# Side-chain chemistry at an antibody interface with a muconolactone isomerase domain

A surface rich in alanine and proline poses a chemical problem for an antibody, because these side chains are small and form no hydrogen bonds. The site considered here is such a surface, interspersed with a few larger or charged residues. It spans helices and a loop of a muconolactone isomerase domain-containing protein from a Chloroflexota bacterium. Every structure and binding outcome described here is computed rather than measured.

Target sequence: MRFLTTETLKAPPTAEVQALMPAELAKVKELTEQGLVSAFYIAADRSGAWMVWNVDSQAALEELHNTLPLHPYLNSEITVLAEEM

Starting antibody Fv: VH: DVQLQESGPSLVKPSQTLSLTCSVTGDPSLAPVVSWIRKFPGNRLEYMGYVSSDGSTYYNPSLKSRISITRDTSKNQYYLDLNSVTTEDTATYYCANGGREYWGQGTLVTVSA VL: DIVLTQSPATLSVTPGNSVSLSCRASQSIDEYLHWYQQKSHESPRLLIKFADELESGIPSRFSGSGSGTDFTLSINSVETEDFGMYFCQQLDSDPLTFGGGTKLEIK

Backbone model:
């Protein structure tokens, strides 16, 4: 199945939040190399991001999303996508 | 899961350097930032600073020139050095991940002559 | 530095009753406040994130509310394992700061 997550950062850019960003990007790269994430876009002002996931279910998506280092600081909306056209 | 554990001496003399180790086991991706927090007698908590996996640091200005936080990523160990201690540095010292979801058990360090 | 003032300093309660703990910030911190519990001889435990989000594994009798400068931690039907210290912490500005704590004790 394909999912879109719409991510918005809900924490101010304190030193701690900024320090998590490199770890977040490394985790997204790992997921992309595994074929679990096929698209990743970041807003120019870094206020949000969009990810396309290729996973078996929404439950599987939520388990993987919970491994993101910034997960505690993100608001996420999940949209089920049609299969690729 | 990730586990954090503090280790080091329980007694330090004034003017010496307090040196502690935080050992991280389990999934290190859950602790890409390791921070140090201390709790004084009387239940006052102070955020001391952090080091990240890329070596960047932050230090509380109240500790400025006295503090150093470093890491050895090959050992998953993180180090706190606090120079020129006084009895006012007597506290329980904790390490935690950046989100403070995971804490070590804490180690009491007494600064006394 | 942002000062967080917790009140009351000590709160005595009979198990089964409900309580509210207060945290007040010296300036607006929006919703950027966490709550922690610390029992005797234990490490702090994260309870509530961002004023009102319950941390995974925390019982639903805990809840948080507030924004800006005034925040409340509520415990519905206090249980004997809930006694201990409660701390708030702001995440709005560096350095991160904690409140002075509220001790919850058996009446």
């Amino acid at each position: 199945m394909r999912f879109l997550t719409t991510e918005t950062l809900k924490a101010p850019p304190t030193a701690e939040v900024q320090a998590l960003m490199p770890a977040e990007l490394a985790k997204v790269k790992e997921l992309t190399e595994q074929g679990l994430v096929s698209a990743f876009y970041i807003a120019a002002d870094r206020s949000g991001a969009w990810m396309v996931w290729n996973v078996d279910s929404q439950a599987a998506l939520e388990e993987l999303h919970n491994t993101l280092p910034l997960h505690p600081y993100l608001n996420s909306e999940i949209t089920v996508l049609a299969e690729e056209m | 899961d990730v586990q954090l554990q503090e280790s080091g001496p329980s007694l330090v003399k004034p003017s010496q350097t307090l040196s502690l180790t935080c050992s991280v086991t389990g999934d290190p991706s859950l602790a890409p930032v390791v921070s140090w927090i201390r709790k004084f007698p009387g239940n006052r908590l102070e955020y001391m600073g952090y080091v990240s996996s890329d070596g960047s640091t932050y230090y509380n200005p109240s500790l400025k020139s006295r503090i150093s936080i470093t890491r050895d990523t090959s050992k998953n160990q993180y180090y706190l050095d606090l120079n020129s201690v006084t009895t006012e540095d007597t506290a329980t010292y904790y390490c935690a991940n950046g989100g403070r979801e995971y804490w070590g058990q804490g180690t009491l360090v007494t600064v006394s002559a | 530095d942002i000062v967080l003032t917790q009140s009351p300093a000590t709160l005595s309660v009979t198990p089964g009753n409900s309580v509210s703990l207060s945290c007040r910030a010296s300036q607006s911190i929006d919703e950027y406040l966490h709550w922690y519990q610390q029992k005797s001889h234990e490490s702090p435990r994260l309870l509530i994130k961002f004023a009102d989000e319950l941390e995974s594994g925390i019982p639903s009798r805990f809840s948080g509310s507030g924004s800006g400068t005034d925040f409340t931690l509520s415990i519905n039907s206090v249980e004997t394992e809930d006694f201990g210290m409660y701390f708030c912490q702001q995440l709005d500005s560096d350095p991160l700061t904690f409140g002075g704590g509220t001790k919850l004790e058996i009446k």

Antibody residues are marked HC (heavy chain) or LC (light chain) and numbered sequentially along each chain; unmarked residues belong to the target. Each step is compared with the baseline, the best design up to that point. The starting design has no reliably predicted pose, so its contacts cannot be assigned.

## 1. LC position 94

In CDR-L3, LC aspartate 94 to glutamate lengthens an acidic side chain by one carbon. Predicted binding is essentially unchanged. The pose remains uncertain, and the starting design stays as the baseline.

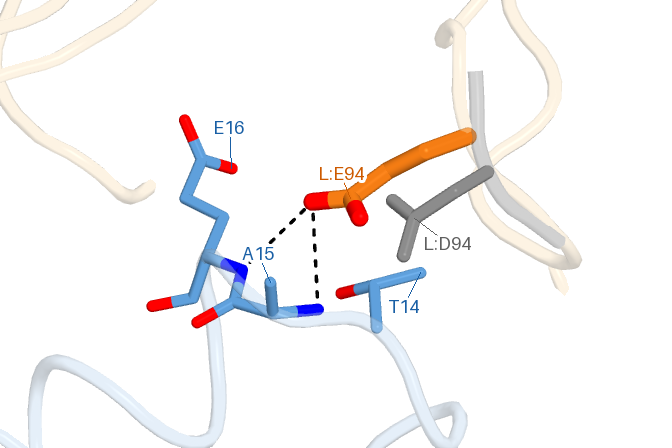
LC aspartate 94 to glutamate near Thr14, Ala15 and Glu16, with the old side chain in gray, the new in orange and target residues in blue. Here and below, any dashes link polar atoms that lie close in one sampled model; a bond that most other predictions lack is treated as absent in the text.

## 2. LC positions 91 and 94

LC leucine 91 to phenylalanine accompanies LC aspartate 94 to glutamate, both in CDR-L3. The result is a poorer predicted binder, still without a dependable pose. Since the glutamate alone makes little difference, the bulkier phenylalanine is the likelier cause.

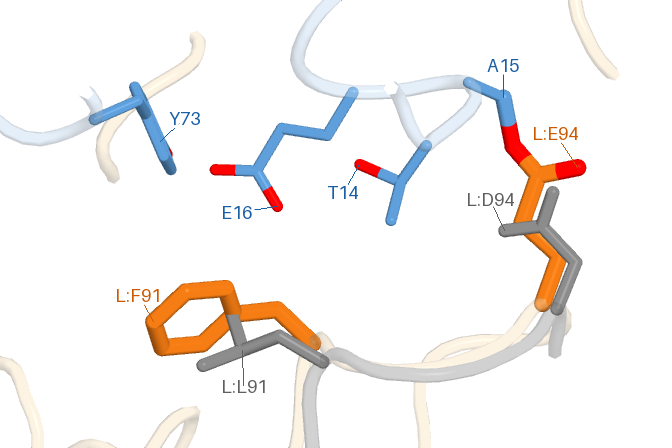
LC leucine 91 to phenylalanine and LC aspartate 94 to glutamate, with Thr14, Ala15, Glu16 and Tyr73.

## 3. LC positions 53 and 92

LC glutamate 53 to tyrosine (CDR-L2) and LC aspartate 92 to isoleucine (CDR-L3) replace two charges with more hydrophobic groups. Predicted binding is reduced, and there are no trustworthy contacts to explain why.

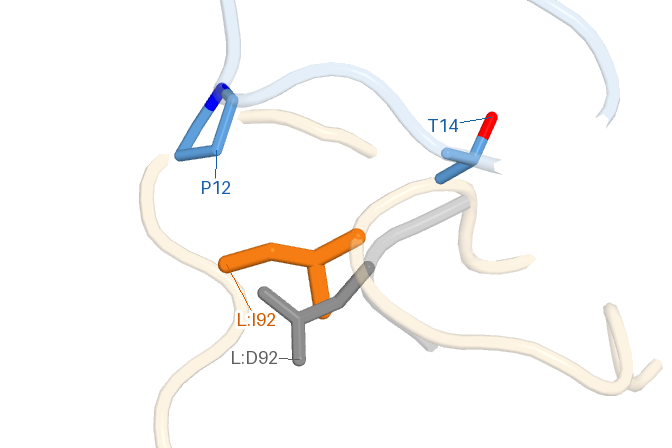
LC aspartate 92 to isoleucine beside Pro12 and Thr14.

## 4. HC position 98 and LC position 94

HC glycine 98 to tyrosine adds a ring to CDR-H3, while LC aspartate 94 to arginine reverses a charge. Together they reduce predicted binding. The pose is again unresolved, and neither change can be singled out.

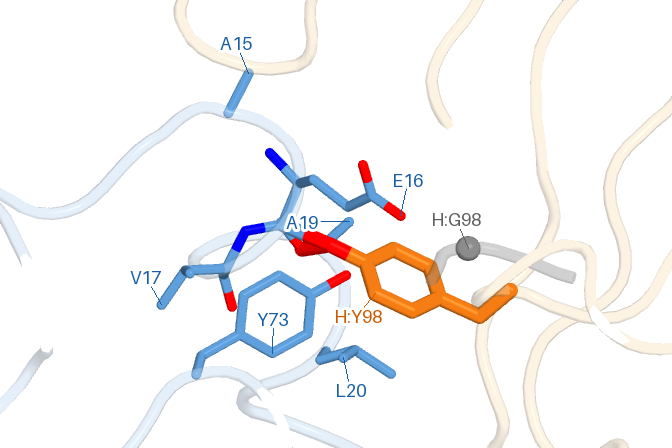
HC glycine 98 to tyrosine among Glu16, Ala19, Leu20 and Tyr73.

## 5. LC positions 32 and 92

LC tyrosine 32 to histidine (CDR-L1) is paired with LC aspartate 92 to histidine. Predicted binding is improved, and the pair enters the baseline.

A defined pose now emerges. LC His32 hydrogen-bonds to the Lys10 backbone and lies against Ala11 and Pro12, while LC His92 also rests on Pro12. Histidine plausibly suits this loop because its compact ring can both cover small side chains and bond to the main chain, although the two changes share the credit.

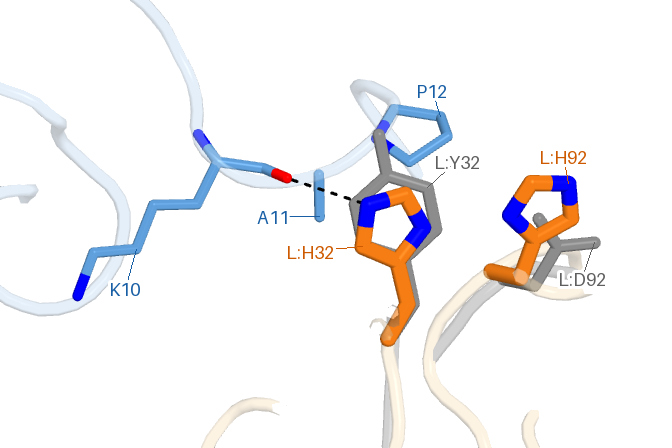
LC tyrosine 32 to histidine and LC aspartate 92 to histidine, with Lys10, Ala11 and Pro12.

## 6. HC position 52 and LC position 93

This step combines HC serine 52 to proline (CDR-H2) with LC serine 93 to threonine (CDR-L3). The former serine sits against Ala19, and the latter grazes Thr14. The variant is a poorer predicted binder. Both contacts persist and so offer no explanation, though proline may strain the loop.

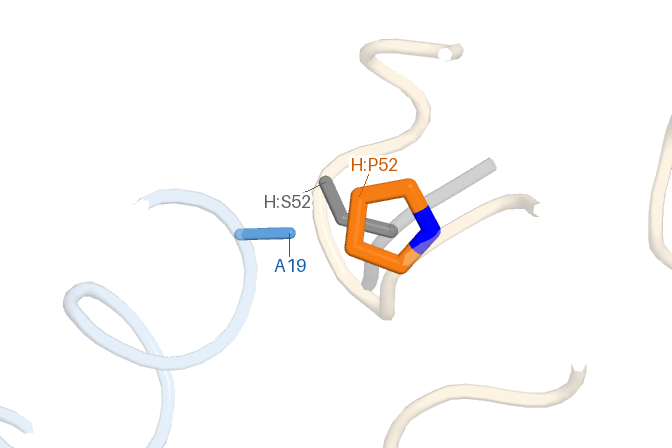
HC serine 52 to proline next to Ala19.

## 7. LC positions 32 and 92

LC histidine 32 to aspartate and LC histidine 92 to tyrosine replace both rings on the Lys10 to Pro12 loop. Predicted binding is reduced, and the pose becomes uncertain. Aspartate offers little packing surface and normally cannot donate a hydrogen bond, but the larger tyrosine may also contribute.

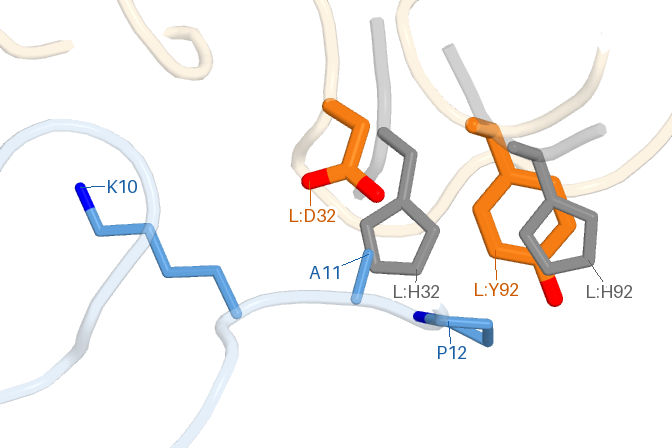
LC histidine 32 to aspartate and LC histidine 92 to tyrosine, with Lys10, Ala11 and Pro12.

## 8. LC position 53

LC glutamate 53 to proline replaces a residue that forms a salt bridge with Lys10. Alone, it greatly reduces predicted binding and leaves no reliable pose. The lost charge pair is a likely reason, consistent with step 3, although proline could also distort CDR-L2.

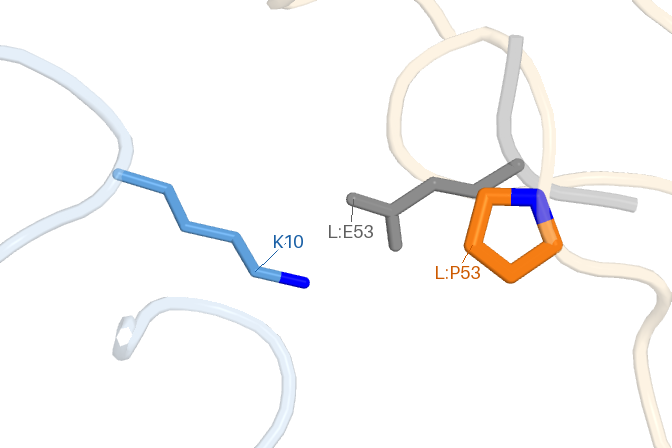
LC glutamate 53 to proline beside Lys10.

## 9. HC position 52 and LC position 94

The changes are HC serine 52 to methionine and LC aspartate 94 to methionine. The serine contacts Ala19, while the aspartate lies on Thr14 and hydrogen-bonds to the Ala15 backbone. This is a much poorer predicted binder, with no settled pose. Crowding at Ala19 and loss of the backbone bond are both plausible causes.

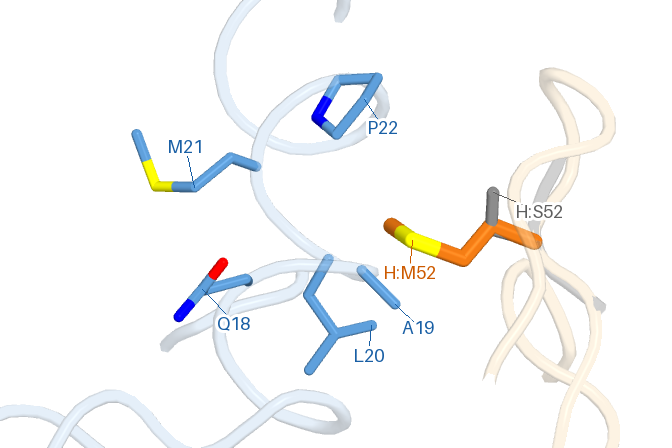
HC serine 52 to methionine, laid onto the baseline pose, with Gln18 through Pro22.

## 10. LC positions 50 and 94

LC phenylalanine 50 to tyrosine alters a CDR-L2 ring that contacts Lys10 and Tyr73, and LC aspartate 94 to tyrosine replaces the partner of Thr14 and Ala15. Predicted binding is sharply reduced, and the pose is no longer defined. The missing aspartate could account for this, so the added hydroxyl at LC position 50 cannot be judged separately.

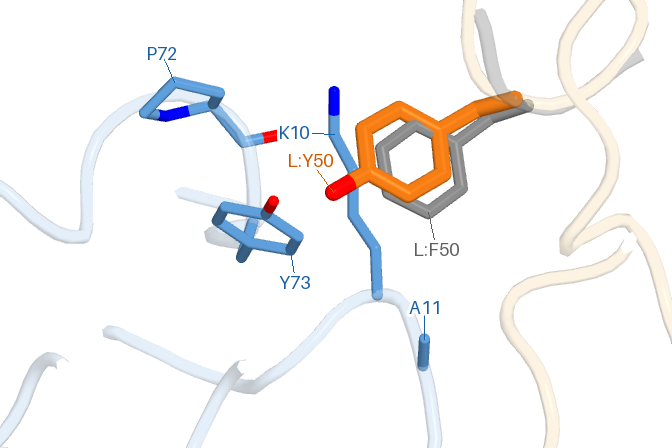
LC phenylalanine 50 to tyrosine, laid onto the baseline pose, with Lys10, Ala11, Pro72 and Tyr73.

## 11. HC position 100 and LC position 32

HC arginine 100 to phenylalanine (CDR-H3) is made with LC histidine 32 to lysine. The arginine forms a salt bridge with Glu16, and the histidine bonds to the Lys10 backbone. A far poorer predicted binder results, lacking a credible pose. Phenylalanine cannot pair with Glu16, and the new lysine may repel Lys10; either could be responsible.

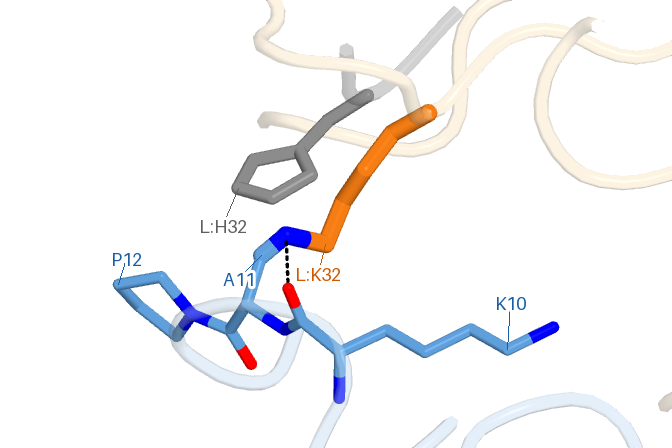
LC histidine 32 to lysine near Lys10, Ala11 and Pro12.

## 12. HC position 54 and LC position 94

HC aspartate 54 to serine shortens a CDR-H2 residue resting on Pro22, while LC aspartate 94 to tyrosine again replaces the contact with Thr14 and Ala15. Predicted binding is greatly reduced, and no clear pose remains. The tyrosine is shared with step 10, which casts suspicion on it without clearing the serine.

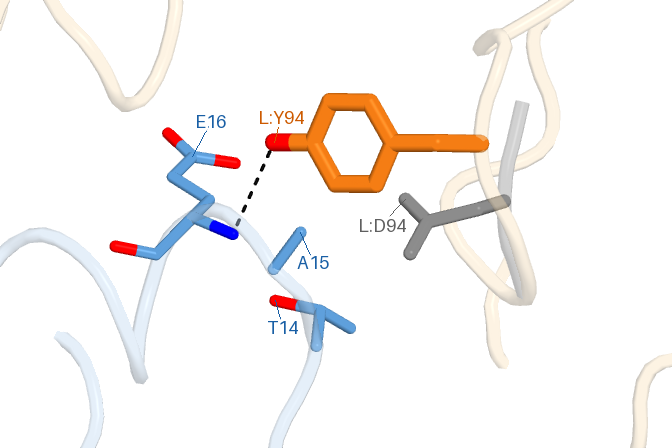
LC aspartate 94 to tyrosine beside Thr14, Ala15 and Glu16.

## 13. HC position 52

HC serine 52 to phenylalanine changes only the small residue facing Ala19. The variant is a much poorer predicted binder and cannot be placed with confidence. The helix probably approaches too closely to admit a ring, a reading that also fits methionine in step 9.

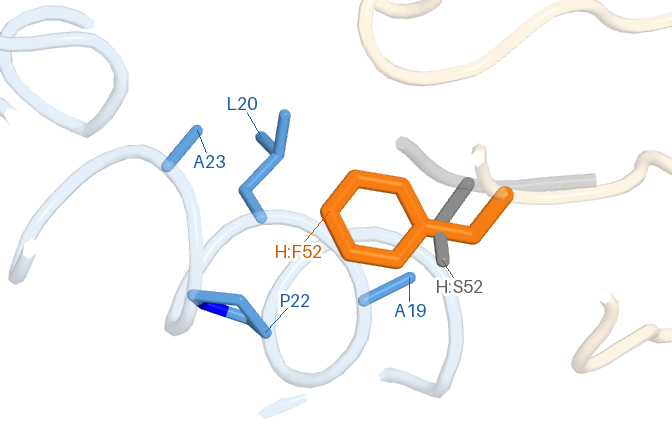
HC serine 52 to phenylalanine, with Ala19, Leu20, Pro22 and Ala23.

## 14. HC position 50

HC tyrosine 50 to leucine replaces a CDR-H2 residue that hydrogen-bonds to the Ala15 backbone and contacts Ala15, Glu16 and Ala19. Predicted binding is greatly improved, and the leucine joins the baseline.

It packs against Glu16 and Ala19 without that hydrogen bond. A smaller aliphatic side chain may let the helix seat more comfortably, which would outweigh the lost polar contact.

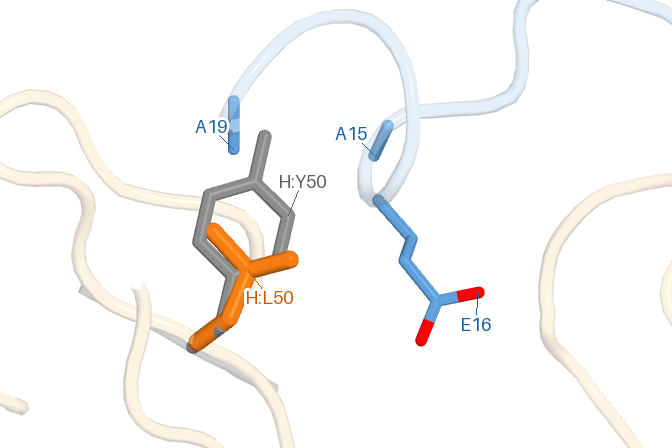
HC tyrosine 50 to leucine against Ala15, Glu16 and Ala19.

## 15. HC position 52 and LC position 96

HC serine 52 to asparagine enlarges the neighbor of Ala19, and LC leucine 96 to glycine removes a CDR-L3 side chain that brushes Glu16. Predicted binding is strongly reduced.

The asparagine still meets Ala19, whereas the glycine makes no consistent contact. Elsewhere, HC Pro32 reaches Pro69 and the HC Gly98 backbone hydrogen-bonds to Tyr73. These gains do not explain the decline, which may reflect crowding by asparagine or a cavity left by leucine.

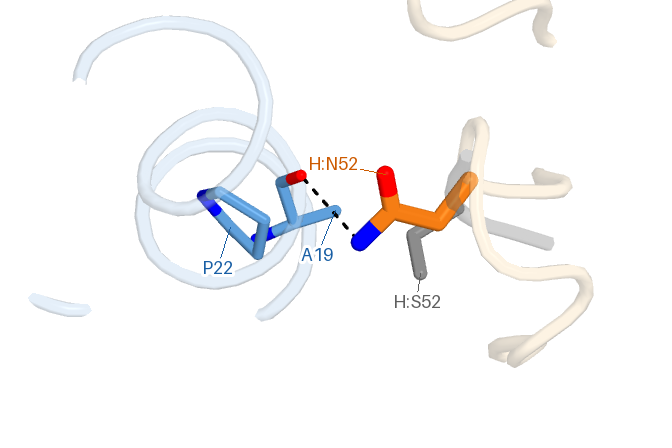
HC serine 52 to asparagine near Ala19 and Pro22.

## 16. HC positions 98 and 99

HC glycine 98 to alanine and HC glycine 99 to histidine add side chains where CDR-H3 only skims Glu16 and Tyr73. The result is a better predicted binder and becomes the baseline.

HC Ala98 now contacts Leu20, and HC His99 lies against Pro72 and Tyr73. The pair probably fills empty space and may stiffen the loop, though their contributions are not separated.

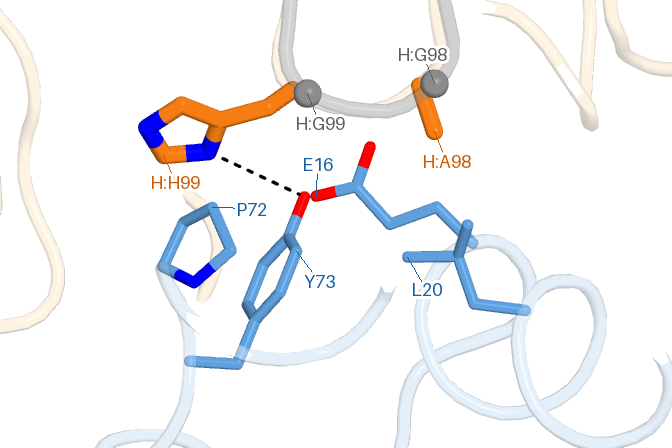
HC glycine 98 to alanine and HC glycine 99 to histidine, with Glu16, Leu20, Pro72 and Tyr73.

## 17. LC position 94

LC aspartate 94 to threonine replaces a residue that contacts Thr14 and Ala15 and bonds to the Ala15 backbone. Predicted binding is greatly reduced.

The antibody adopts a different pose, in which threonine touches Ala15 without the hydrogen bond. A carboxylate is well suited to the exposed backbone amides at the start of a helix. This may explain why only glutamate appears tolerated here, albeit in a design without a defined pose.

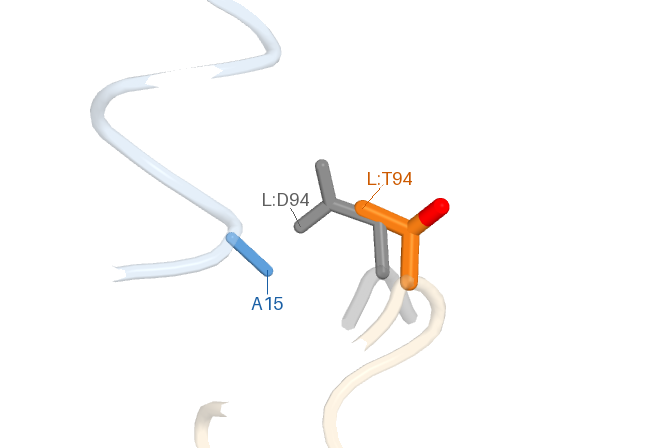
LC aspartate 94 to threonine beside Ala15, with the old binder laid onto the new pose.

## What the site asks of a binder

The best design is that of step 16, which carries LC His32, LC His92, HC Leu50, HC Ala98 and HC His99. It is a far better predicted binder than the start, with a confidently modelled interface.

Final design: VH: DVQLQESGPSLVKPSQTLSLTCSVTGDPSLAPVVSWIRKFPGNRLEYMGLVSSDGSTYYNPSLKSRISITRDTSKNQYYLDLNSVTTEDTATYYCANAHREYWGQGTLVTVSA VL: DIVLTQSPATLSVTPGNSVSLSCRASQSIDEHLHWYQQKSHESPRLLIKFADELESGIPSRFSGSGSGTDFTLSINSVETEDFGMYFCQQLHSDPLTFGGGTKLEIK

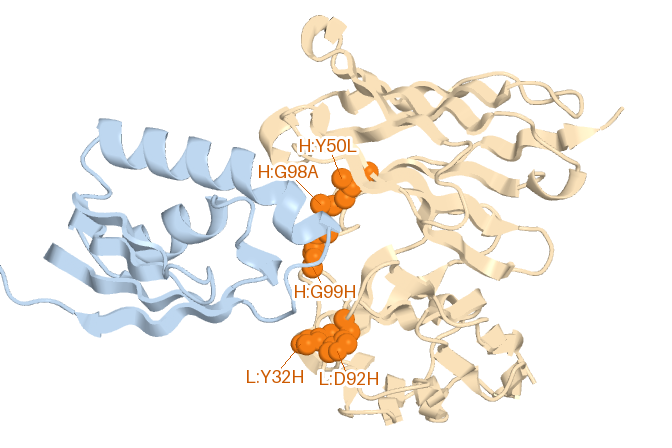
The final complex, with the target in pale blue, the binder in pale orange and side chains that differ from the start as orange spheres.

The predictions favor polar anchors around a closely fitted helix. LC Glu53 and HC Arg100 supply opposite charges for Lys10 and Glu16, while LC His32 and LC Asp94 bond to the backbone at Lys10 and Ala15. Single changes support the two acidic residues most directly.

Along the helix, modest side chains are preferred: leucine at HC position 50, serine at HC position 52, which bonds to the Ala19 backbone in the final model, and alanine at HC position 98 against Leu20. HC His99, LC Phe50 and LC Leu91 cover Tyr73 with rings and aliphatic surface. LC His92 arrives with an improvement but makes no clear final contact, so its role is uncertain.

The predictions argue against bulk facing Ala19, against removing the salt bridges, and against replacing the carboxylate at LC position 94. They also warn against preserving every hydrogen bond, since giving one up at HC position 50 accompanies the largest predicted gain.